# Side-chain substitutions at an antibody interface with HigB

The target was the mRNA interferase HigB from Bacteroidota. Its site comprised a stretch of β-strand, two helical regions and the adjoining loops, and the binder was an antibody Fv.

Target sequence: MVIIKQKTLHEYYIKYPEAKIAIAEWASKTESSNWANFMEVKSVFNSVDYVGDNRFVFNIKGNHYRMVAMIFFSVRTVYIRWFGAHSEYEKINVSKI

Starting design: VH: QVQLQESGPGLVKPSETLSLTCTVSGFSISGYYWHWVRQAPGKGLEWLGVIRYSGSTRYNTPFTSRLTISVDTSKNQFSLKLSSVTAADTAVYYCARGKNGNFDHWGQGTLVTVSS VL: EIVLTQSPDFQSVTPKEKVTITCRASQSIDDFAHWYQQKPDQSPKLLIKHVNTLESGIPSRFSGSGSGTDFTLTINSLEAEDAATYYCQQHYKSPVTFGQGTKLEIK

Backbone model:
Amino acid sequence: MVIIKQKTLHEYYIKYPEAKIAIAEWASKTESSNWANFMEVKSVFNSVDYVGDNRFVFNIKGNHYRMVAMIFFSVRTVYIRWFGAHSEYEKINVSKI
Amino acid sequence: QVQLQESGPGLVKPSETLSLTCTVSGFSISGYYWHWVRQAPGKGLEWLGVIRYSGSTRYNTPFTSRLTISVDTSKNQFSLKLSSVTAADTAVYYCARGKNGNFDHWGQGTLVTVSS
Amino acid sequence: EIVLTQSPDFQSVTPKEKVTITCRASQSIDDFAHWYQQKPDQSPKLLIKHVNTLESGIPSRFSGSGSGTDFTLTINSLEAEDAATYYCQQHYKSPVTFGQGTKLEIK
Repeated sequence: MVIIKQKTLHEYYIKYPEAKIAIAEWASKTESSNWANFMEVKSVFNSVDYVGDNRFVFNIKGNHYRMVAMIFFSVRTVYIRWFGAHSEYEKINVSKI
Repeated sequence: QVQLQESGPGLVKPSETLSLTCTVSGFSISGYYWHWVRQAPGKGLEWLGVIRYSGSTRYNTPFTSRLTISVDTSKNQFSLKLSSVTAADTAVYYCARGKNGNFDHWGQGTLVTVSS
Repeated sequence: EIVLTQSPDFQSVTPKEKVTITCRASQSIDDFAHWYQQKPDQSPKLLIKHVNTLESGIPSRFSGSGSGTDFTLTINSLEAEDAATYYCQQHYKSPVTFGQGTKLEIK
């Protein structure tokens, strides 16, 4: 998969230094994958949640952090939409990010 | 074991507000998406809307002006209010748990009749 | 809005026969096609999720196939208890939509 807005990952590394390794692992697995559908995403990230409108929610560093990405399987592209702590994720509207 | 149960008045007068509550047991309402779906007598299934446990909502386009979905996490409940009802709103109303784009748990349904 | 069109609307079938129900989406829904069974006076029951994944507790005579816009539910040896209305559903994009339903009756 091609990850768009990888420089945003650097900003998340600075804001959440304790999550850096887990974010980098997510990015590495995502870039090395060639997902055709949701079940293939779930085979790599078993706890992934699909919330509609191309939006996927990943657990990062166990249950501490959330990554929200849009995935377009036909063009093998992943857009990073949001990253933050679980408590911050509880306050956002995933459909608007 | 997750269980969903609809409750509320079975008869509502035209122009009034239909109000239903879904009680969730055996599972916390937190962390999930909760839907309302209805079925007019002899008709198919119609999606009304969804609420996330945090309070954000999305409504099906025909209902955006009349529909309010709310959640009470302390009671493990979510609710539906549909204003200005007509006979066309007569249906069985279901609550359901959304997971990965599908509905894996449904309430038993409650019939609401809109009549004078 | 993504329209799901089922075929047939109604079918009267003999026990032990193979039954095929189709669902066509107005645009691609990837693998976000799901199937429900609704018996008279009951709530819908999830049968198959993501095209071909059988829900826990569903008999193996039920299967699903398809991709993109064309999806199929198959009952390989119909039993009397399978008399019901069947719906396909998507939530690939909002709003959530269902097919119009396919009613199966036992002959």

All structures were computed, and each reported effect rested on a model's assessment of the predicted interface rather than on measurement. Numbering is sequential along each chain; antibody residues carry VH or VL, and unprefixed residues belong to HigB.

In the starting design, VL Asp31, VL Phe32, VL His50 and VH Asn100 surrounded Phe38. VH Tyr33 and CDR-L3 met the segment from Tyr50 to Asn54, while CDR-H2 reached the region around Tyr89 and Glu90.

## VL S94K

With VL S94K in CDR-L3, the antibody was predicted to bind far less readily. The serine had hydrogen-bonded to Asp53 through its backbone. Although lysine might seem a natural partner for aspartate, the variant could not be placed reliably on HigB, so the cause remained unclear. The starting design stayed the current lead.

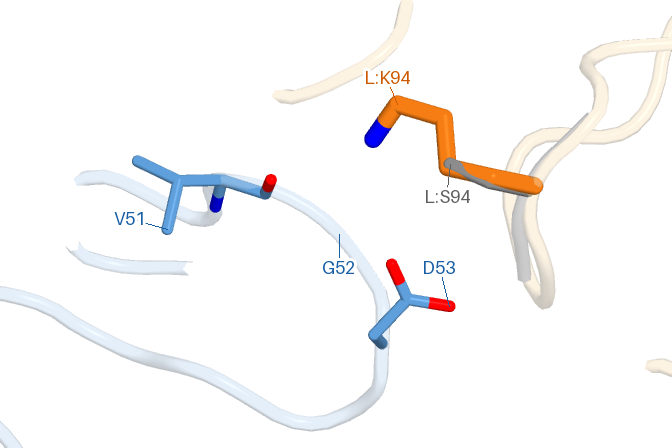
VL S94K laid onto the earlier pose beside Val51, Gly52 and Asp53, with the old side chain gray, the new one orange and target residues blue. In every panel, a dashed line is a polar contact in that particular model; only those that persist from model to model count as bonds in the text.

## VH R52Y and VL D31N

With VH R52Y and VL D31N, the modelled complex seemed much more loosely bound. VH Arg52 in CDR-H2 had hydrogen-bonded to the backbone of Tyr89 and Ile92, and VL Asp31 in CDR-L1 to that of Phe38 and Met39. Arginine suits backbone carbonyls, as aspartate suits the amides at a helix's start. Either loss could have mattered, but no dependable structure emerged, and both substitutions were dropped.

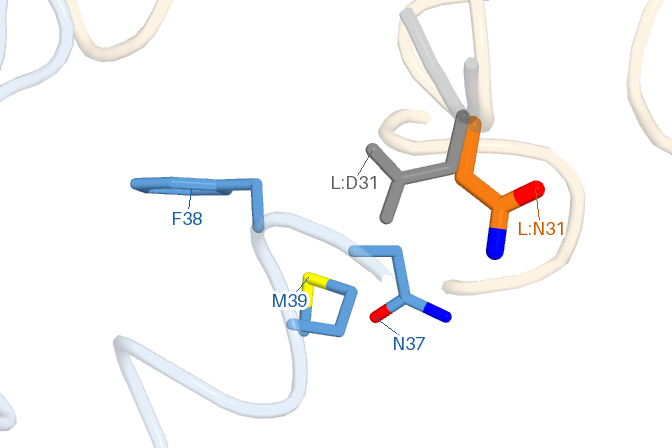
VL D31N beside Asn37, Phe38 and Met39.

## VH N100D

The sequence containing VH N100D was predicted to bind far more tightly and became the current lead. This CDR-H3 residue kept its contact with Phe38 and its hydrogen bond to the Tyr50 backbone, and added a salt bridge to Lys42. Since aspartate and asparagine have nearly the same shape, the charge was the likely source of the gain. It apparently outweighed the proximity of like charges (VH Asp100 to Asp49, VH Lys99 to Lys42) and a lost hydrogen bond from VH Arg58 to Ser95.

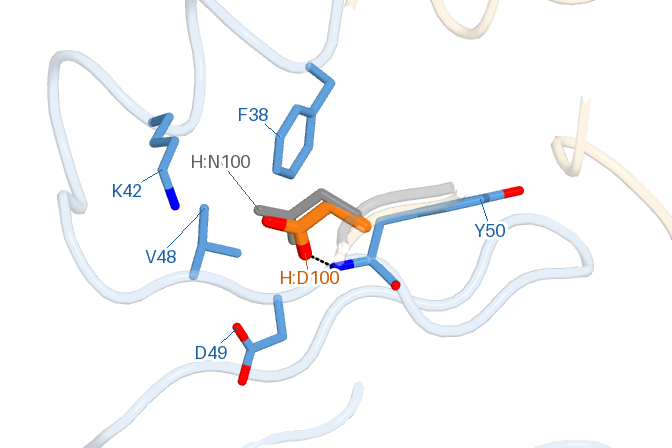
VH N100D among Phe38, Lys42, Asp49 and Tyr50.

## VH D100K and VL D31M

Carrying VH D100K and VL D31M, the antibody was expected to bind much less readily, and the pair was discarded. No reliable arrangement was found. Lysine presumably replaced the attraction to Lys42 with repulsion, while methionine could not reproduce aspartate's bonds to the Phe38 and Met39 backbone.

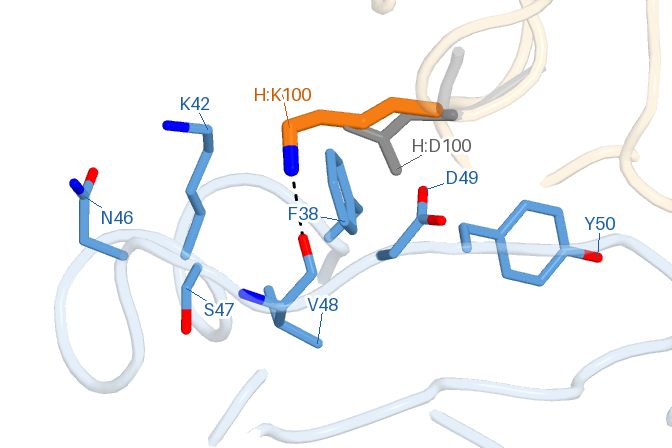
VH D100K among Phe38, Lys42, Asp49 and Tyr50.

## VL H50W and VL K93S

With VL H50W and VL K93S, the computed complex seemed far more loosely bound, leaving the current lead unchanged. VL His50 in CDR-L2 had rested against Phe38 and Met39, whereas VL Lys93 in CDR-L3 only grazed Asp53 and Asn54. Tryptophan may have been too bulky, but the variant's placement was uncertain and the two effects could not be separated.

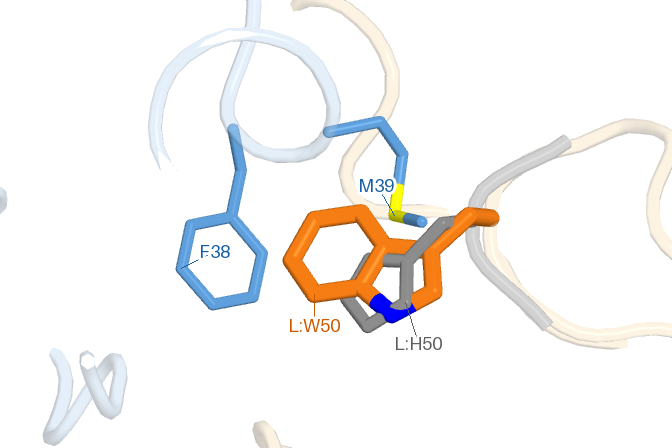
VL H50W beside Phe38 and Met39.

## VL D31S and VL S94Q

The sequence containing VL D31S and VL S94Q was predicted to bind more loosely and was not retained. VL Ser31 merely brushed Asn37, giving up the packing against Phe38 and the backbone hydrogen bonds. VL Gln94 bonded to Asp53 through its backbone, a contact that had faded in the current lead. VH Ser54 also gained a bond to the Glu90 backbone, and VH Arg58 one to Ser95, but the losses in CDR-L1 probably counted for more.

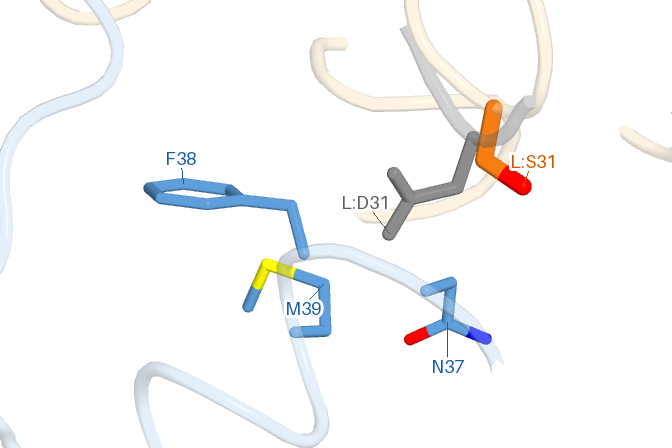
VL D31S beside Asn37, Phe38 and Met39.

## VH S54N and VL S94T

Given VH S54N and VL S94T, the antibody was predicted to bind more readily, and both entered the current lead. Each serine had made only marginal contact. VH Asn54 in CDR-H2 now hydrogen-bonded to the backbone of Glu90 and Ile92, and VL Thr94 engaged Asp53 through both backbone and side chain. VH Ser56 also settled against Asn93. Slightly larger polar residues thus appeared to close gaps in separate parts of the site.

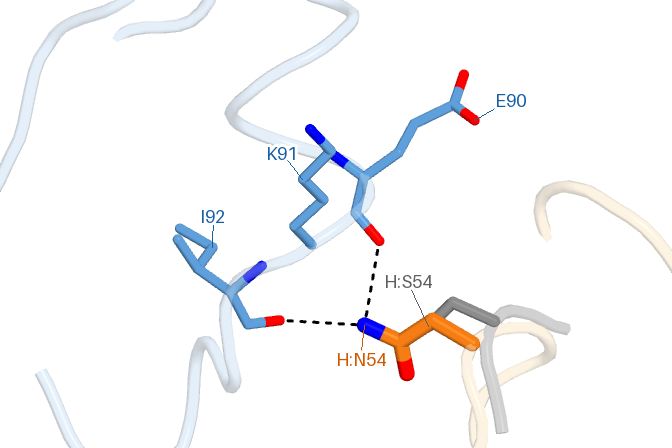
VH S54N beside Glu90, Lys91 and Ile92.

## VH R58G and VL K93H

With VH R58G and VL K93H, the modelled complex seemed more loosely bound, and neither was kept. Glycine removed the CDR-H2 arginine's salt bridge to Asp53 and its packing against Ser95. VL His93 gained a hydrogen bond to Asp53, probably an inadequate replacement for the charged partner.

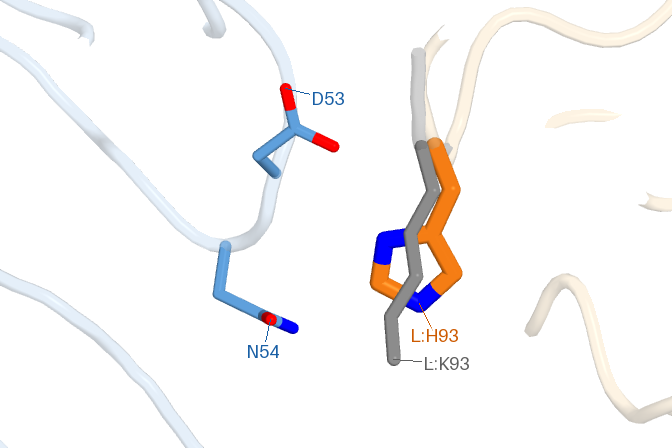
VL K93H beside Asp53 and Asn54.

## VL F32Y and VL Y92I

The sequence containing VL F32Y and VL Y92I was predicted to bind far more loosely and was set aside. VL Phe32 in CDR-L1 had lain against Phe38, Tyr50 and Phe56; tyrosine retained only Tyr50. VL Ile92 in CDR-L3 preserved the backbone bonds to Tyr50 and Asp53 but lost the hydrogen bond to Asn54. VL Asp31 also lost its Phe38 packing and Met39 bond, although VL His91 gained contacts with Tyr50 and Gly52. Plausibly, a hydroxyl had been added where it disturbed aromatic packing and removed where it had a partner.

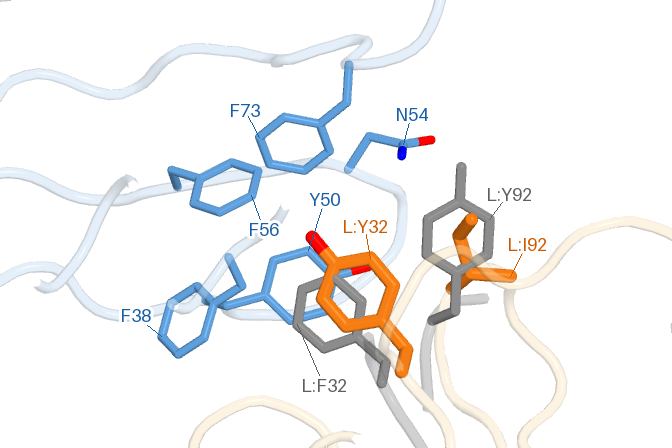
VL F32Y and VL Y92I among Phe38, Tyr50, Asn54, Phe56 and Phe73.

## VH N102V

Bearing VH N102V, the antibody was expected to bind less readily, so asparagine stayed. Neither residue at this CDR-H3 position touched HigB consistently, and the contacts did not explain the result. An effect on loop shape was possible.

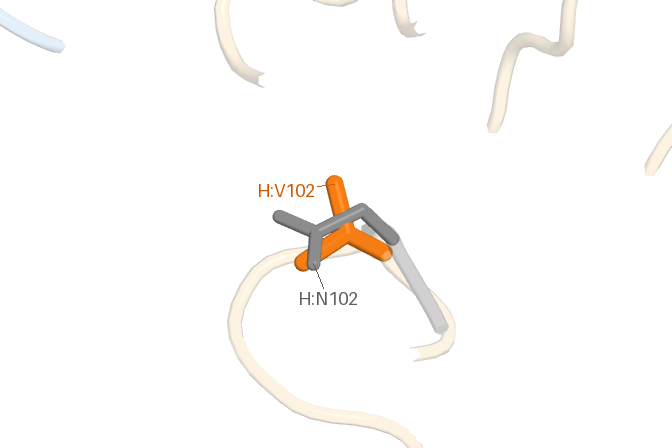
VH N102V, with no target residue close enough to be drawn.

## VH Y33R

With VH Y33R, the computed complex seemed much more loosely bound, and tyrosine was retained. Its ring in CDR-H1 had covered Val51. The variant yielded no trustworthy structure, but a flexible, charged arginine was probably a poor match for that nonpolar surface.

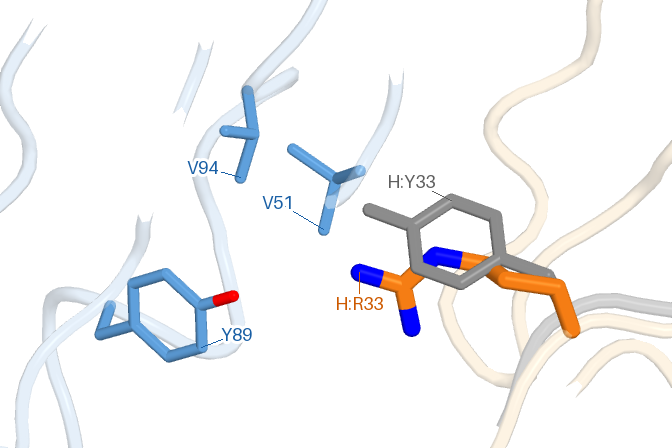
VH Y33R laid onto the earlier pose beside Val51, Tyr89 and Val94.

## VL T94S

The sequence containing the reversion VL T94S was predicted to bind more loosely. Serine kept the backbone bond to Asp53 but lost the side-chain bond, and VH Ser56 no longer rested on Asn93. This isolated a contribution from threonine, which remained in the current lead. Its methyl group may have held the hydroxyl toward Asp53.

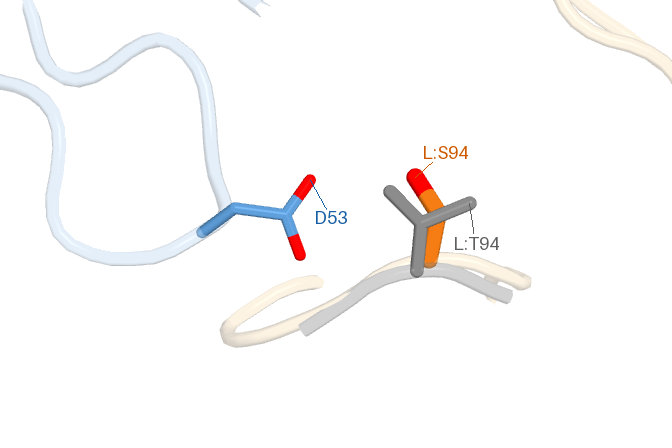
VL T94S beside Asp53.

## VH S56G

With VH S56G in CDR-H2, the antibody was predicted to bind about as before, and the current lead stood. The contact with Asn93 disappeared, as did the bond from VH Asn54 to the Ile92 backbone, suggesting that neither contributed much.

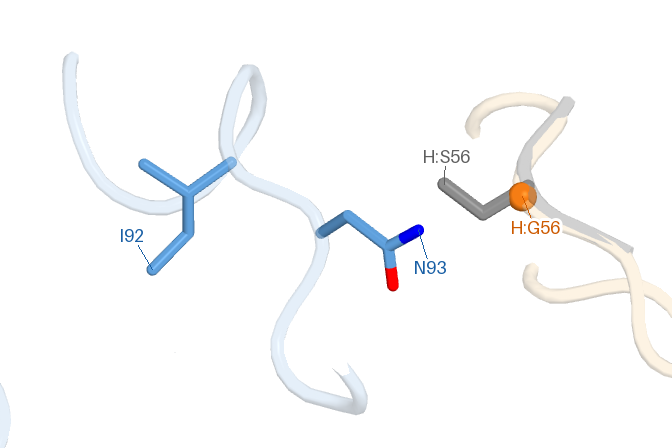
VH S56G beside Ile92 and Asn93.

## VH D100G and VL D31E

With VH D100G and VL D31E, the modelled complex seemed far more loosely bound, and both were dropped. Glycine removed the side chain that had paired with Lys42. Glutamate preserved the charge of VL Asp31 but may have been too long for its backbone partners. Without a reliable structure or single substitutions, neither could be singled out.

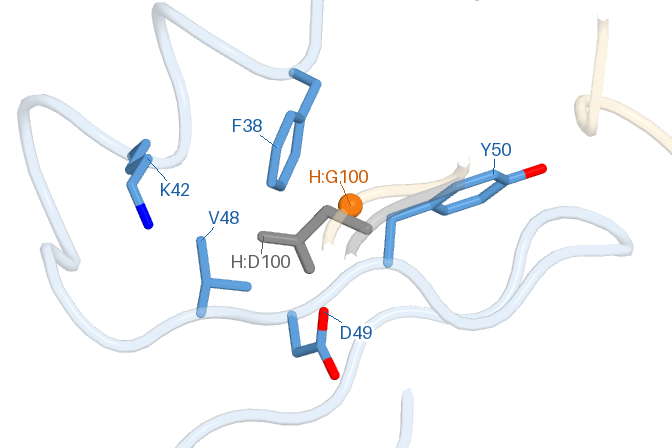
VH D100G among Phe38, Lys42, Asp49 and Tyr50.

## VH Y53S and VL D30N

The sequence containing VH Y53S and VL D30N was predicted to bind more tightly and became the current lead. In CDR-L1, VL Asp30 had only skimmed Phe73, whereas asparagine lay against Asn37 and Phe73 and hydrogen-bonded to the Ala36 backbone, probably because its amide could act as a donor. In CDR-H2, VH Ser53 gave up tyrosine's packing against Glu90, perhaps making room for the salt bridge that VH Arg52 now formed with it. Either substitution, or both, could have produced the gain.

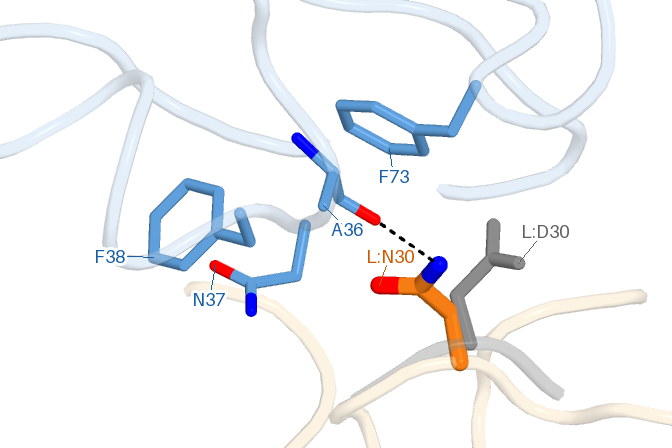
VL D30N among Ala36, Asn37, Phe38 and Phe73.

## The final design and the preferences of HigB

The best design combined VH Y53S, S54N and N100D with VL D30N and S94T. Its interface was modelled with confidence, and it was predicted to bind far more tightly than the starting design.

Final design: VH: QVQLQESGPGLVKPSETLSLTCTVSGFSISGYYWHWVRQAPGKGLEWLGVIRSNGSTRYNTPFTSRLTISVDTSKNQFSLKLSSVTAADTAVYYCARGKDGNFDHWGQGTLVTVSS VL: EIVLTQSPDFQSVTPKEKVTITCRASQSINDFAHWYQQKPDQSPKLLIKHVNTLESGIPSRFSGSGSGTDFTLTINSLEAEDAATYYCQQHYKTPVTFGQGTKLEIK

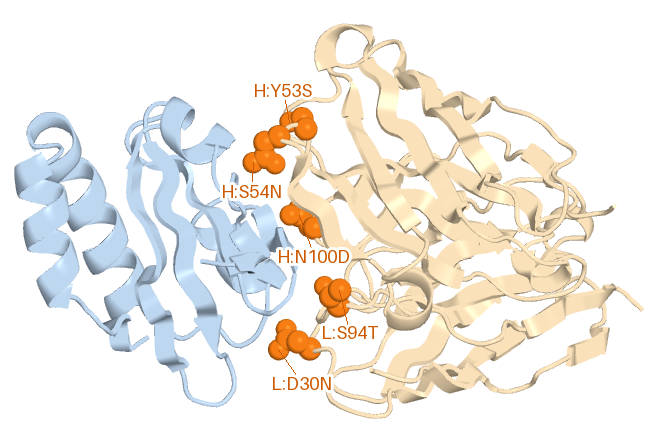
The final complex, with HigB pale blue, the antibody pale orange and side chains that differ from the start as orange spheres.

The predictions most clearly favored aspartate at VH 100, opposite Lys42. They also favored a ring over Val51, supplied by VH Tyr33, and threonine at VL 94 beside Asp53. Paired substitutions gave less direct support to VL Asp31, VL Phe32 and VL His50 around Phe38, to VL Tyr92 beside Asn54, and to arginines at VH 52 and VH 58, facing Glu90 and Asp53 respectively. They likewise pointed to asparagines at VH 54 and VL 30, where the target's backbone offered hydrogen bonds, and to a small residue at VH 53.

The predictions disfavored long, positive side chains at VH 33 and VL 94, and valine at VH 102 despite its lack of steady contact. Every pair that removed VH Asp100 or VL Asp31 also fared worse. Overall, the modelled site favored compact polar side chains matched to specific partners, around aromatic contacts with Phe38, Tyr50 and Val51 that were left intact.